# Nanobody substitutions against a DUF2116 family Zn-ribbon protein

The target is a DUF2116 family Zn-ribbon domain-containing protein from Prolixibacteraceae.

Target sequence: MEARKCMECGEPLRGRADQKFCNDLCRNAYNNNKLGKSSNYMRKINRLLKKNHAILRELNPQDKTTAFRSTLEKHGFEFDYHTHLYTTRSGRIYYFVYDQGYSELDNNKFVLVKKEDIL

Starting nanobody, numbered sequentially: QVQLVESGGGLVQPGGSLRLSCVDSRSSLSNYDVNWYRQAPGKERELVAALEIAGRPYYADSVKGRFTISRDNAKNTVYLQMRDLKPEDTAVYYCNLESIRTGSVTPWGQGTQVTVSS

This is the structural model for those sequences.
């Protein structure tokens, strides 16, 4: 029968059959490392969303404007990263990054819009 | 309260034309999608045209090529120009405003009757 090993350090385990870690230090390090990786991924996504939001705000200081796709690309806009969608009655899709929205037009343009400031 | 007023309906022969109007007392129609619906007796209300804030008009297949939606910003009015009218266009026509900012639409008005018969 193979010896059971600590999930963090790999040393042989002694004790209960359901024991996964040598001690509290190994358990805490494993859990912190796992939480740290998940937290880093969420922080990466949050930075992309914040970047997109800042770009949209800069390009649309008023209620509505248009911008070329190339202008968004030059600012480093990440089109795949948004928080939600709004679909109009006529079927037009707006992508929102929080309160800043964009929708594709013909001729490589986007309309940029804002949601009402609720608070 | 915002009150939308539809007008321009009437009785017309097949092949005729009418221009419907949708008026809002507010000066900012350009911040709303304007939707035109119709409801024939015994049928559900259906979307027939929209003027999007993005500037592109939408038309249902049943009216495409015959109906044209337009805006007069000076009069704060949206028009639905209907040409080559057919008996199946007979309905009460309604407009409402759709706010992208709030995700809401205005309540239905009284509408305007269009009747196409020989």
């Amino acid at each position: 029968m193979e010896a059971r090993k600590c999930m963090e350090c790999g040393e042989p385990l002694r004790g209960r059959a359901d024991q996964k870690f040598c001690n509290d230090l190994c358990r805490n390090a494993y859990n912190n490392n796992k939480l740290g990786k998940s937290s880093n991924y969420m922080r990466k996504i949050n930075r992309l969303l914040k970047k997109n939001h800042a770009i949209l705000r800069e390009l649309n200081p008023q209620d509505k404007t248009t911008a070329f796709r190339s202008t968004l690309e030059k600012h480093g806009f990440e089109f795949d990263y948004h928080t939600h969608l709004y679909t109009t009655r006529s079927g037009r899709i707006y992508y929102f990054v929080y309160d800043q929205g964009y929708s594709e037009l013909d001729n490589n343009k986007f309309v940029l819009v804002k949601k009402e400031d609720i608070l | 309260q915002v009150q939308l007023v539809e007008s321009g309906g009437g009785l017309v022969q097949p092949g005729g034309s009418l221009r419907l109007s949708c008026v809002d007392s507010r000066s900012s129609l350009s911040n709303y999608d304007v939707n035109w619906y119709r409801q024939a007796p015994g049928k559900e209300r259906e979307l027939v045209a929209a003027l999007e804030i993005a500037g592109r008009p939408y038309y249902a297949d049943s009216v495409k090529g015959r109906f044209t939606i337009s805006r007069d910003n000076a009069k704060n009015t949206v028009y639905l120009q209907m040409r080559d009218l057919k008996p199946e266009d007979t309905a009460v026509y309604y407009c409402n405003l759709e706010s992208i900012r709030t995700g809401s639409v205005t309540p239905w008005g009284q509408g305007t009757q269009v009747t196409v018969s020989s």

All structures and changes in binding described here are computed predictions, not measurements.

## Design 1: Ile53Leu/Tyr58Asn/Val105Tyr

How do these substitutions affect the starting nanobody?

Result: Ile53Leu/Tyr58Asn/Val105Tyr is predicted to weaken binding. Tyr105 hydrogen-bonds to target Arg89, but binder Glu98 loses its salt bridge to that arginine, possibly a poor trade. Binder Leu47 also loses contact with target Ser90. The start remains the running best.

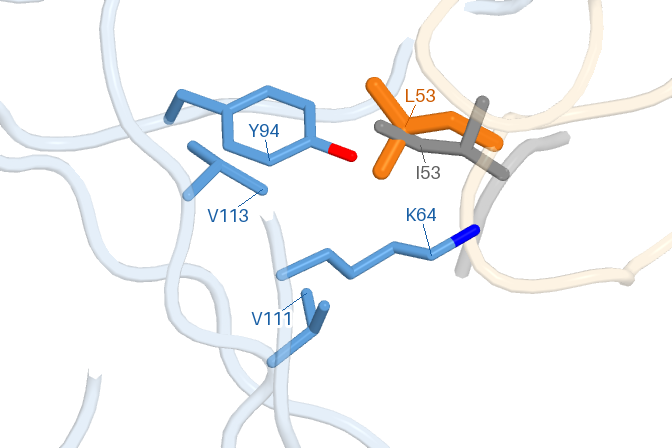
Ile53Leu, old side chain gray and new orange, with target Lys64 and Val113 in blue. Throughout, dashed lines are the polar contacts of just the one model drawn; some don't hold up in repeat predictions, and the text doesn't count them.

## Design 2: Glu52Phe/Ile53Leu/Val105Ile

What happens when an aromatic ring replaces a CDR2 acid?

Result: Glu52Phe/Ile53Leu/Val105Ile is predicted to diminish binding sharply, and no reliable complex emerges. Phenylalanine cannot reproduce Glu52's hydrogen bond to target Ser90 or salt bridge to target Arg92, a plausible cause.

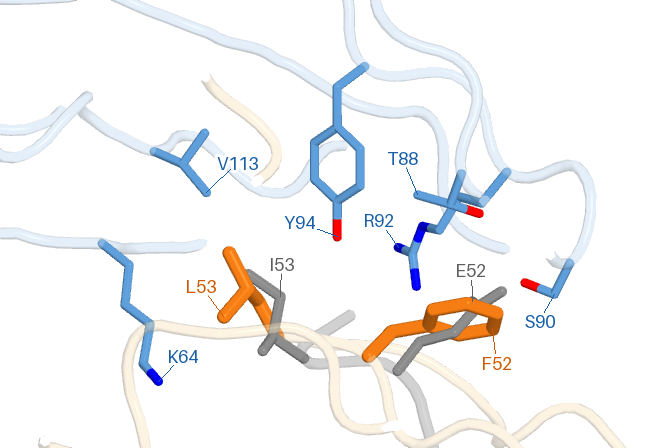
Glu52Phe/Ile53Leu with target Lys64, Ser90 and Arg92.

## Design 3: Asp33Asn/Arg56Trp

Does removing two charges help or hurt?

Result: With Asp33Asn/Arg56Trp, predicted binding is reduced. Position 56 escapes repulsion from target Arg92 but trades a salt bridge with target Asp106 for packing against target Leu105. CDR3 also loses contacts with target Glu116, which may contribute.

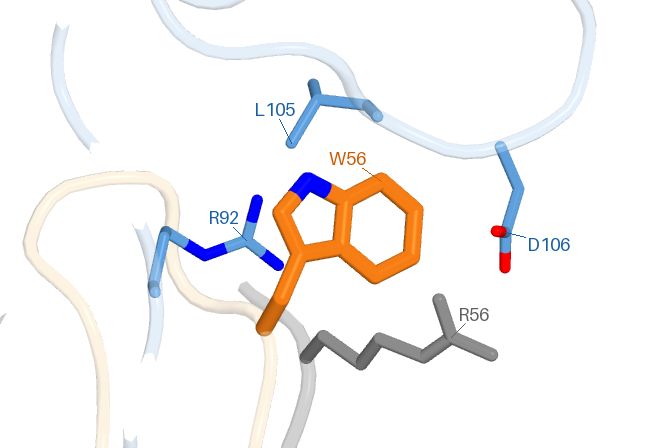
Arg56Trp with target Arg92, Leu105 and Asp106.

## Design 4: Arg56Phe/Tyr58Lys/Ile100Thr

How does this reshuffling of polar and nonpolar groups fare?

Result: Arg56Phe/Tyr58Lys/Ile100Thr is predicted to bind more weakly. Phe56 gives up the salt bridge to target Asp106, while Lys58 hydrogen-bonds to target Ser90's backbone. Thr100 loses target Phe96 and may be too polar for that aromatic patch.

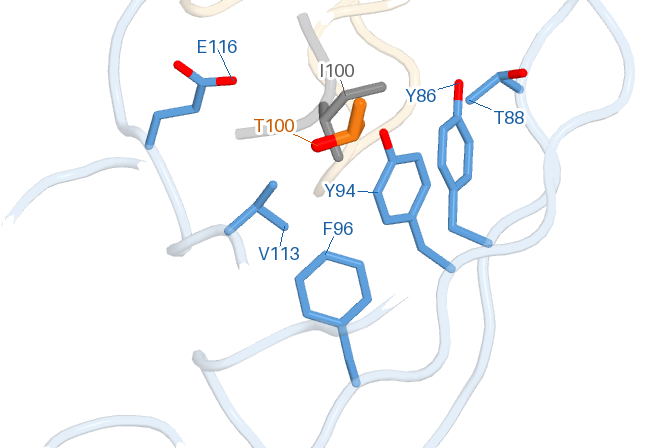
Ile100Thr with target Tyr86, Tyr94 and Phe96.

## Design 5: Ser30Gly/Ala50Tyr

What follows from shrinking one residue and enlarging another?

Result: Ser30Gly/Ala50Tyr is predicted to weaken binding greatly, leaving the nanobody's placement uncertain. Glycine could retain Ser30's backbone hydrogen bond to target Lys64, so crowding by Tyr50 near target Ser90 seems the likelier cause.

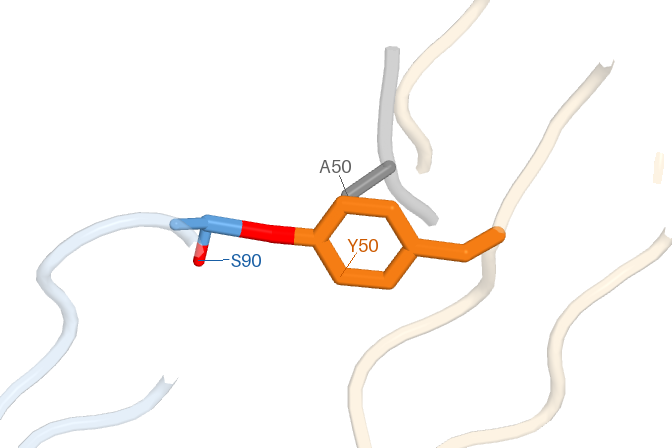
Ala50Tyr with target Ser90.

## Design 6: Glu98Thr/Thr102Lys

How does a more positive CDR3 perform?

Result: Glu98Thr/Thr102Lys greatly reduces predicted binding and gives no dependable structure. Glu98 hydrogen-bonds to target Tyr86 and engages both the backbone and charge of target Arg89. Short, neutral threonine probably cannot do all this.

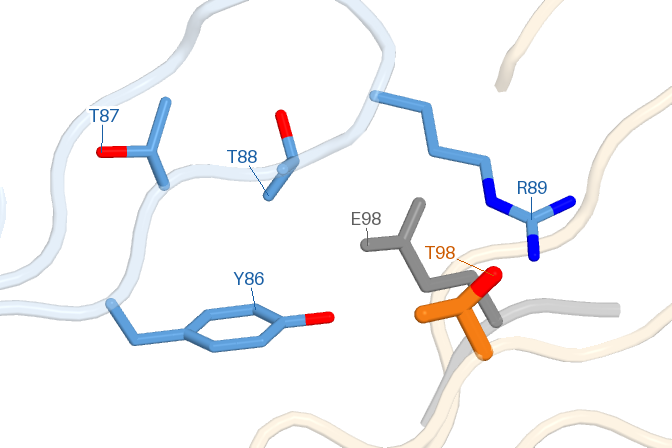
Glu98Thr with target Tyr86, Thr88 and Arg89.

## Design 7: Asp33Tyr/Tyr58Asp

What if an aspartate and a tyrosine trade places?

Result: Asp33Tyr/Tyr58Asp is predicted to diminish binding. Tyr33 hydrogen-bonds to target Thr88 and Ser90, and Asp58 pairs with target Arg92. However, binder Glu52 and Arg101 lose hydrogen bonds to target Ser90 and Glu116, respectively, perhaps outweighing the gains.

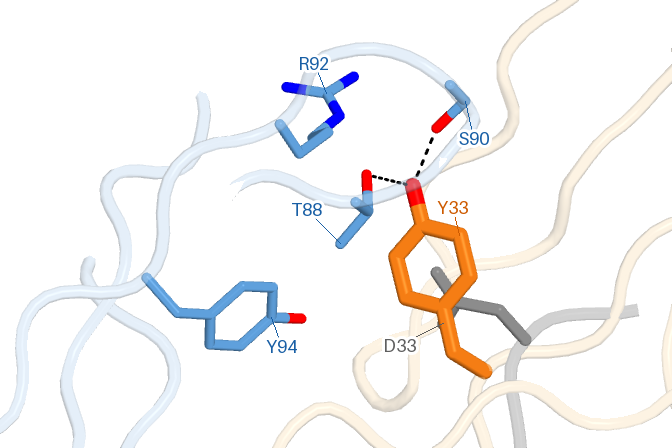
Asp33Tyr with target Thr88, Ser90 and Tyr94.

## Design 8: Glu98Ile/Gly103Glu

What does relocating CDR3's glutamate do?

Result: Glu98Ile/Gly103Glu is predicted to bind far more weakly, with no trustworthy bound arrangement. Isoleucine cannot make Glu98's polar contacts with target Tyr86 and Arg89, and an acid at 103 apparently does not compensate.

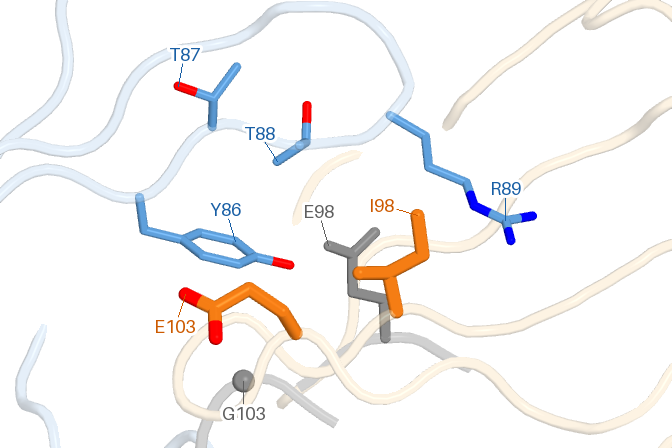
Glu98Ile/Gly103Glu with target Tyr86 and Arg89.

## Design 9: Asp33Gln/Glu52Thr/Ile100Gln

Do neutral polar side chains suit these positions?

Result: For Asp33Gln/Glu52Thr/Ile100Gln, predicted binding is greatly reduced, and the complex cannot be modelled reliably. Likely liabilities are losing Glu52's salt bridge to target Arg92 and placing polar Gln100 against the target's aromatic patch.

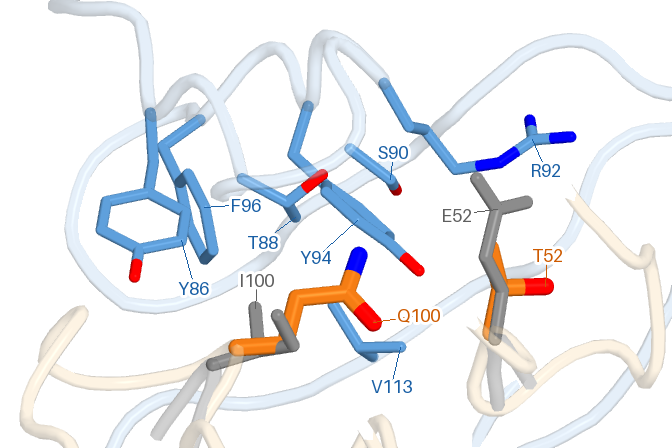
Ile100Gln/Glu52Thr laid onto the earlier design's pose, with target Arg92, Tyr94 and Phe96.

## Design 10: Ile100Val/Thr102Arg/Gly103Met

How does trimming one CDR3 residue and lengthening two others work out?

Result: Ile100Val/Thr102Arg/Gly103Met is predicted to strengthen binding and becomes the running best. Val100 retains packing against target Tyr86, Tyr94 and Phe96. Arg102 adds a salt bridge to target Glu116, and Met103 reaches target Tyr86, Phe96 and Lys115, where glycine offers almost nothing. Fuller coverage of the aromatic patch may help, though no substitution is tested alone.

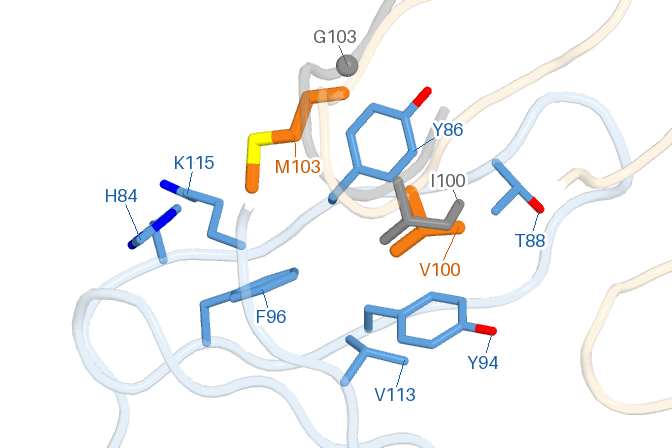
Ile100Val/Gly103Met with target Tyr86, Tyr94, Phe96 and Lys115.

## Design 11: Ser30Asp/Ala54Asn/Arg101Pro

How does the new running best respond to a set that includes proline?

Result: Ser30Asp/Ala54Asn/Arg101Pro leaves predicted binding about the same and is not kept. Pro101 loses the salt bridge to target Asp63 but preserves the backbone hydrogen bond with target Glu116, which may matter more. Asp30's backbone hydrogen-bonds to target Lys64.

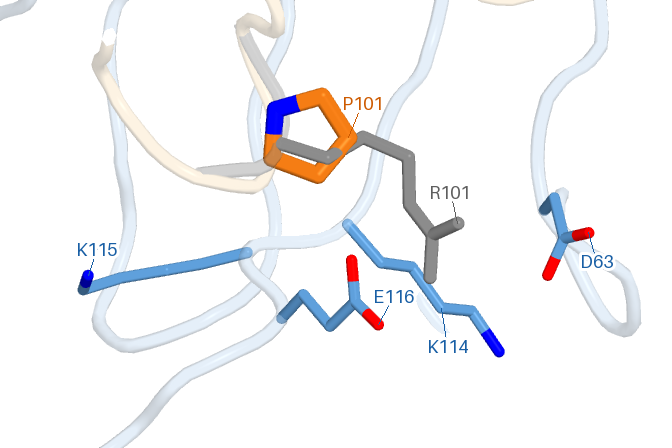
Arg101Pro with target Asp63, Lys115 and Glu116.

## Design 12: Asp33Gln/Ile53Leu

What do these previously tried substitutions do together?

Result: Asp33Gln/Ile53Leu is predicted to boost binding and is carried forward. Whereas Asp33 only grazes target Thr88, the longer, neutral Gln33 rests against it and hydrogen-bonds to target Ser90. Leu53 makes fuller contact with target Lys64. Both appear in earlier losing designs, so a combination's outcome need not apply to each member.

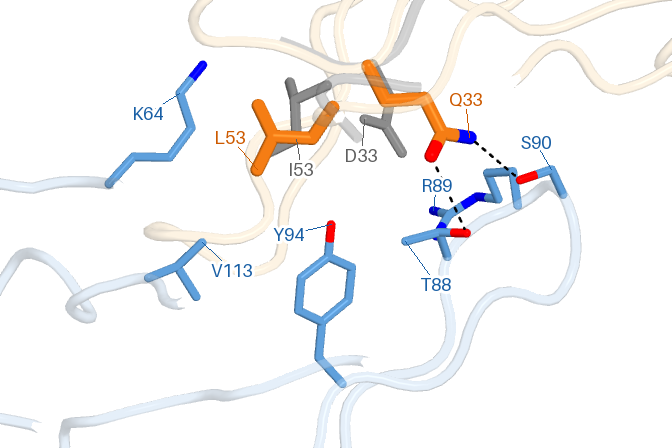
Asp33Gln/Ile53Leu with target Lys64, Thr88 and Ser90.

## Design 13: Arg56Glu/Ser104Thr/Val105Leu

Does a charge reversal with two conservative changes matter?

Result: With Arg56Glu/Ser104Thr/Val105Leu, predicted binding is essentially unchanged, so the running best stands. Glu56 forms a salt bridge with target Arg92 but lies near target Asp106, so attraction and repulsion may cancel. Positions 104 and 105 keep their contacts.

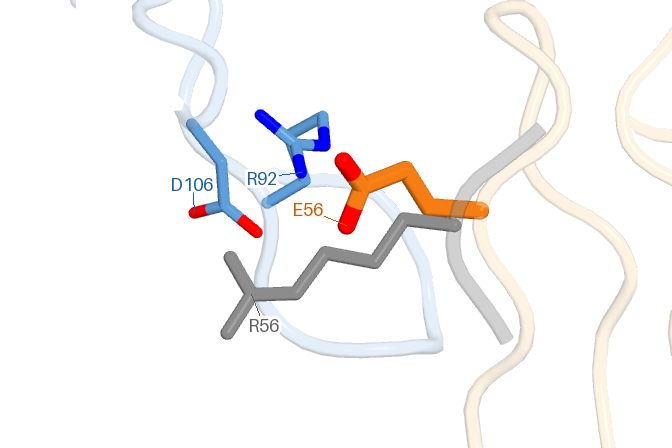
Arg56Glu with target Arg92 and Asp106.

## Design 14: Arg56Lys/Tyr58Val/Arg102Ile

What is the effect of three smaller side chains?

Result: Arg56Lys/Tyr58Val/Arg102Ile is predicted to bind about as tightly and is not adopted. Lys56 gains a salt bridge to target Asp106, while Ile102 loses one to target Glu116, possibly an even exchange. Val58 still touches target Ser90.

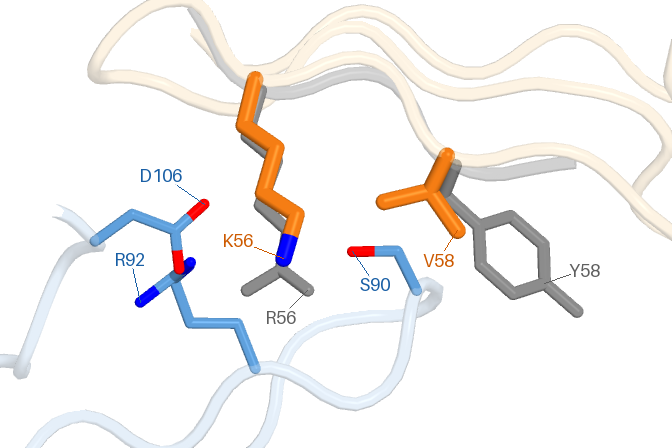
Arg56Lys/Tyr58Val with target Ser90, Arg92 and Asp106.

## Design 15: Glu98Asp/Arg101Trp

How do a shorter acid and a tryptophan fare in CDR3?

Result: Glu98Asp/Arg101Trp is predicted to weaken binding severely. Asp98 keeps the hydrogen bonds but loses the salt bridge to target Arg89, presumably for lack of reach. Trp101 meets target Phe96 but gives up bonds to target Asp63, Lys114 and Glu116. Either substitution could be responsible.

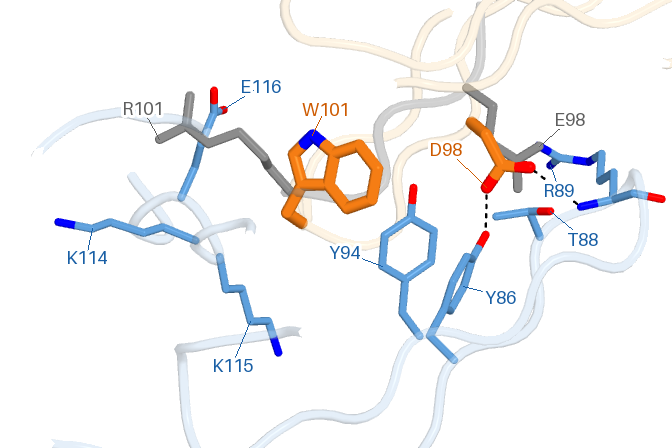
Glu98Asp/Arg101Trp with target Tyr86, Arg89 and Glu116.

## Design 16: Leu53Met/Ser104Arg

What do longer, flexible side chains contribute here?

Result: Leu53Met/Ser104Arg leaves predicted binding roughly unchanged. Met53 adds packing against target Tyr94 and Val113, while Arg104, like serine, only brushes target Tyr86. The contacts do not explain why the extra packing brings no gain.

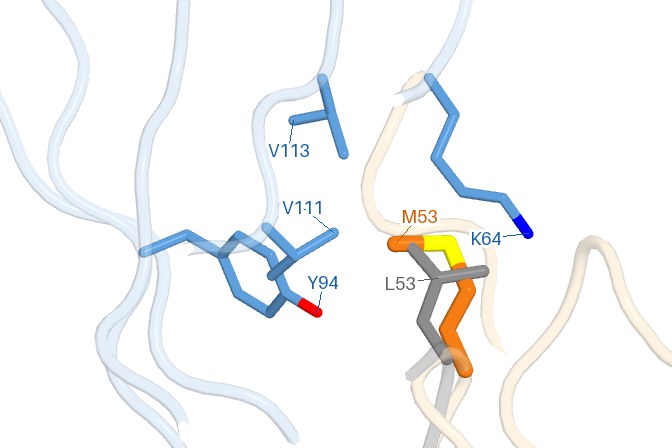
Leu53Met with target Lys64, Tyr94 and Val113.

## The final design: Asp33Gln/Ile53Leu/Ile100Val/Thr102Arg/Gly103Met

Design 12 is the overall best. It is predicted to bind more tightly than the start, with moderate confidence in its modelled interface.

Final sequence: QVQLVESGGGLVQPGGSLRLSCVDSRSSLSNYQVNWYRQAPGKERELVAALELAGRPYYADSVKGRFTISRDNAKNTVYLQMRDLKPEDTAVYYCNLESVRRMSVTPWGQGTQVTVSS

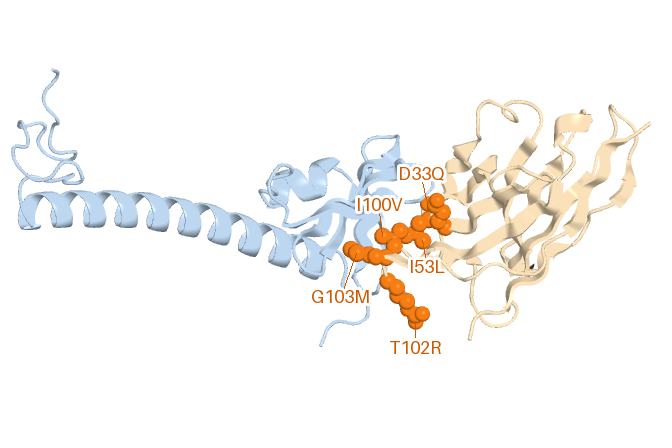
The final complex, target pale blue and binder pale orange, with substituted side chains as orange spheres.

## What this target wants from a binder

The predictions favor glutamates at binder positions 52 and 98, facing target Arg92 and Arg89. Every design replacing either fares far worse, although each also carries other substitutions.

They also favor nonpolar Val100 and Met103 over the target's aromatic patch, Gln33 reaching target Thr88 and Ser90, and leucine or methionine at 53 beside target Lys64. Position 101 appears to need a residue that preserves its backbone bond to target Glu116, while 56, 58 and 102 accept some variety.

The predictions argue against polar residues at 100, bulk at 50, and new contacts gained at the expense of the glutamates' existing bonds.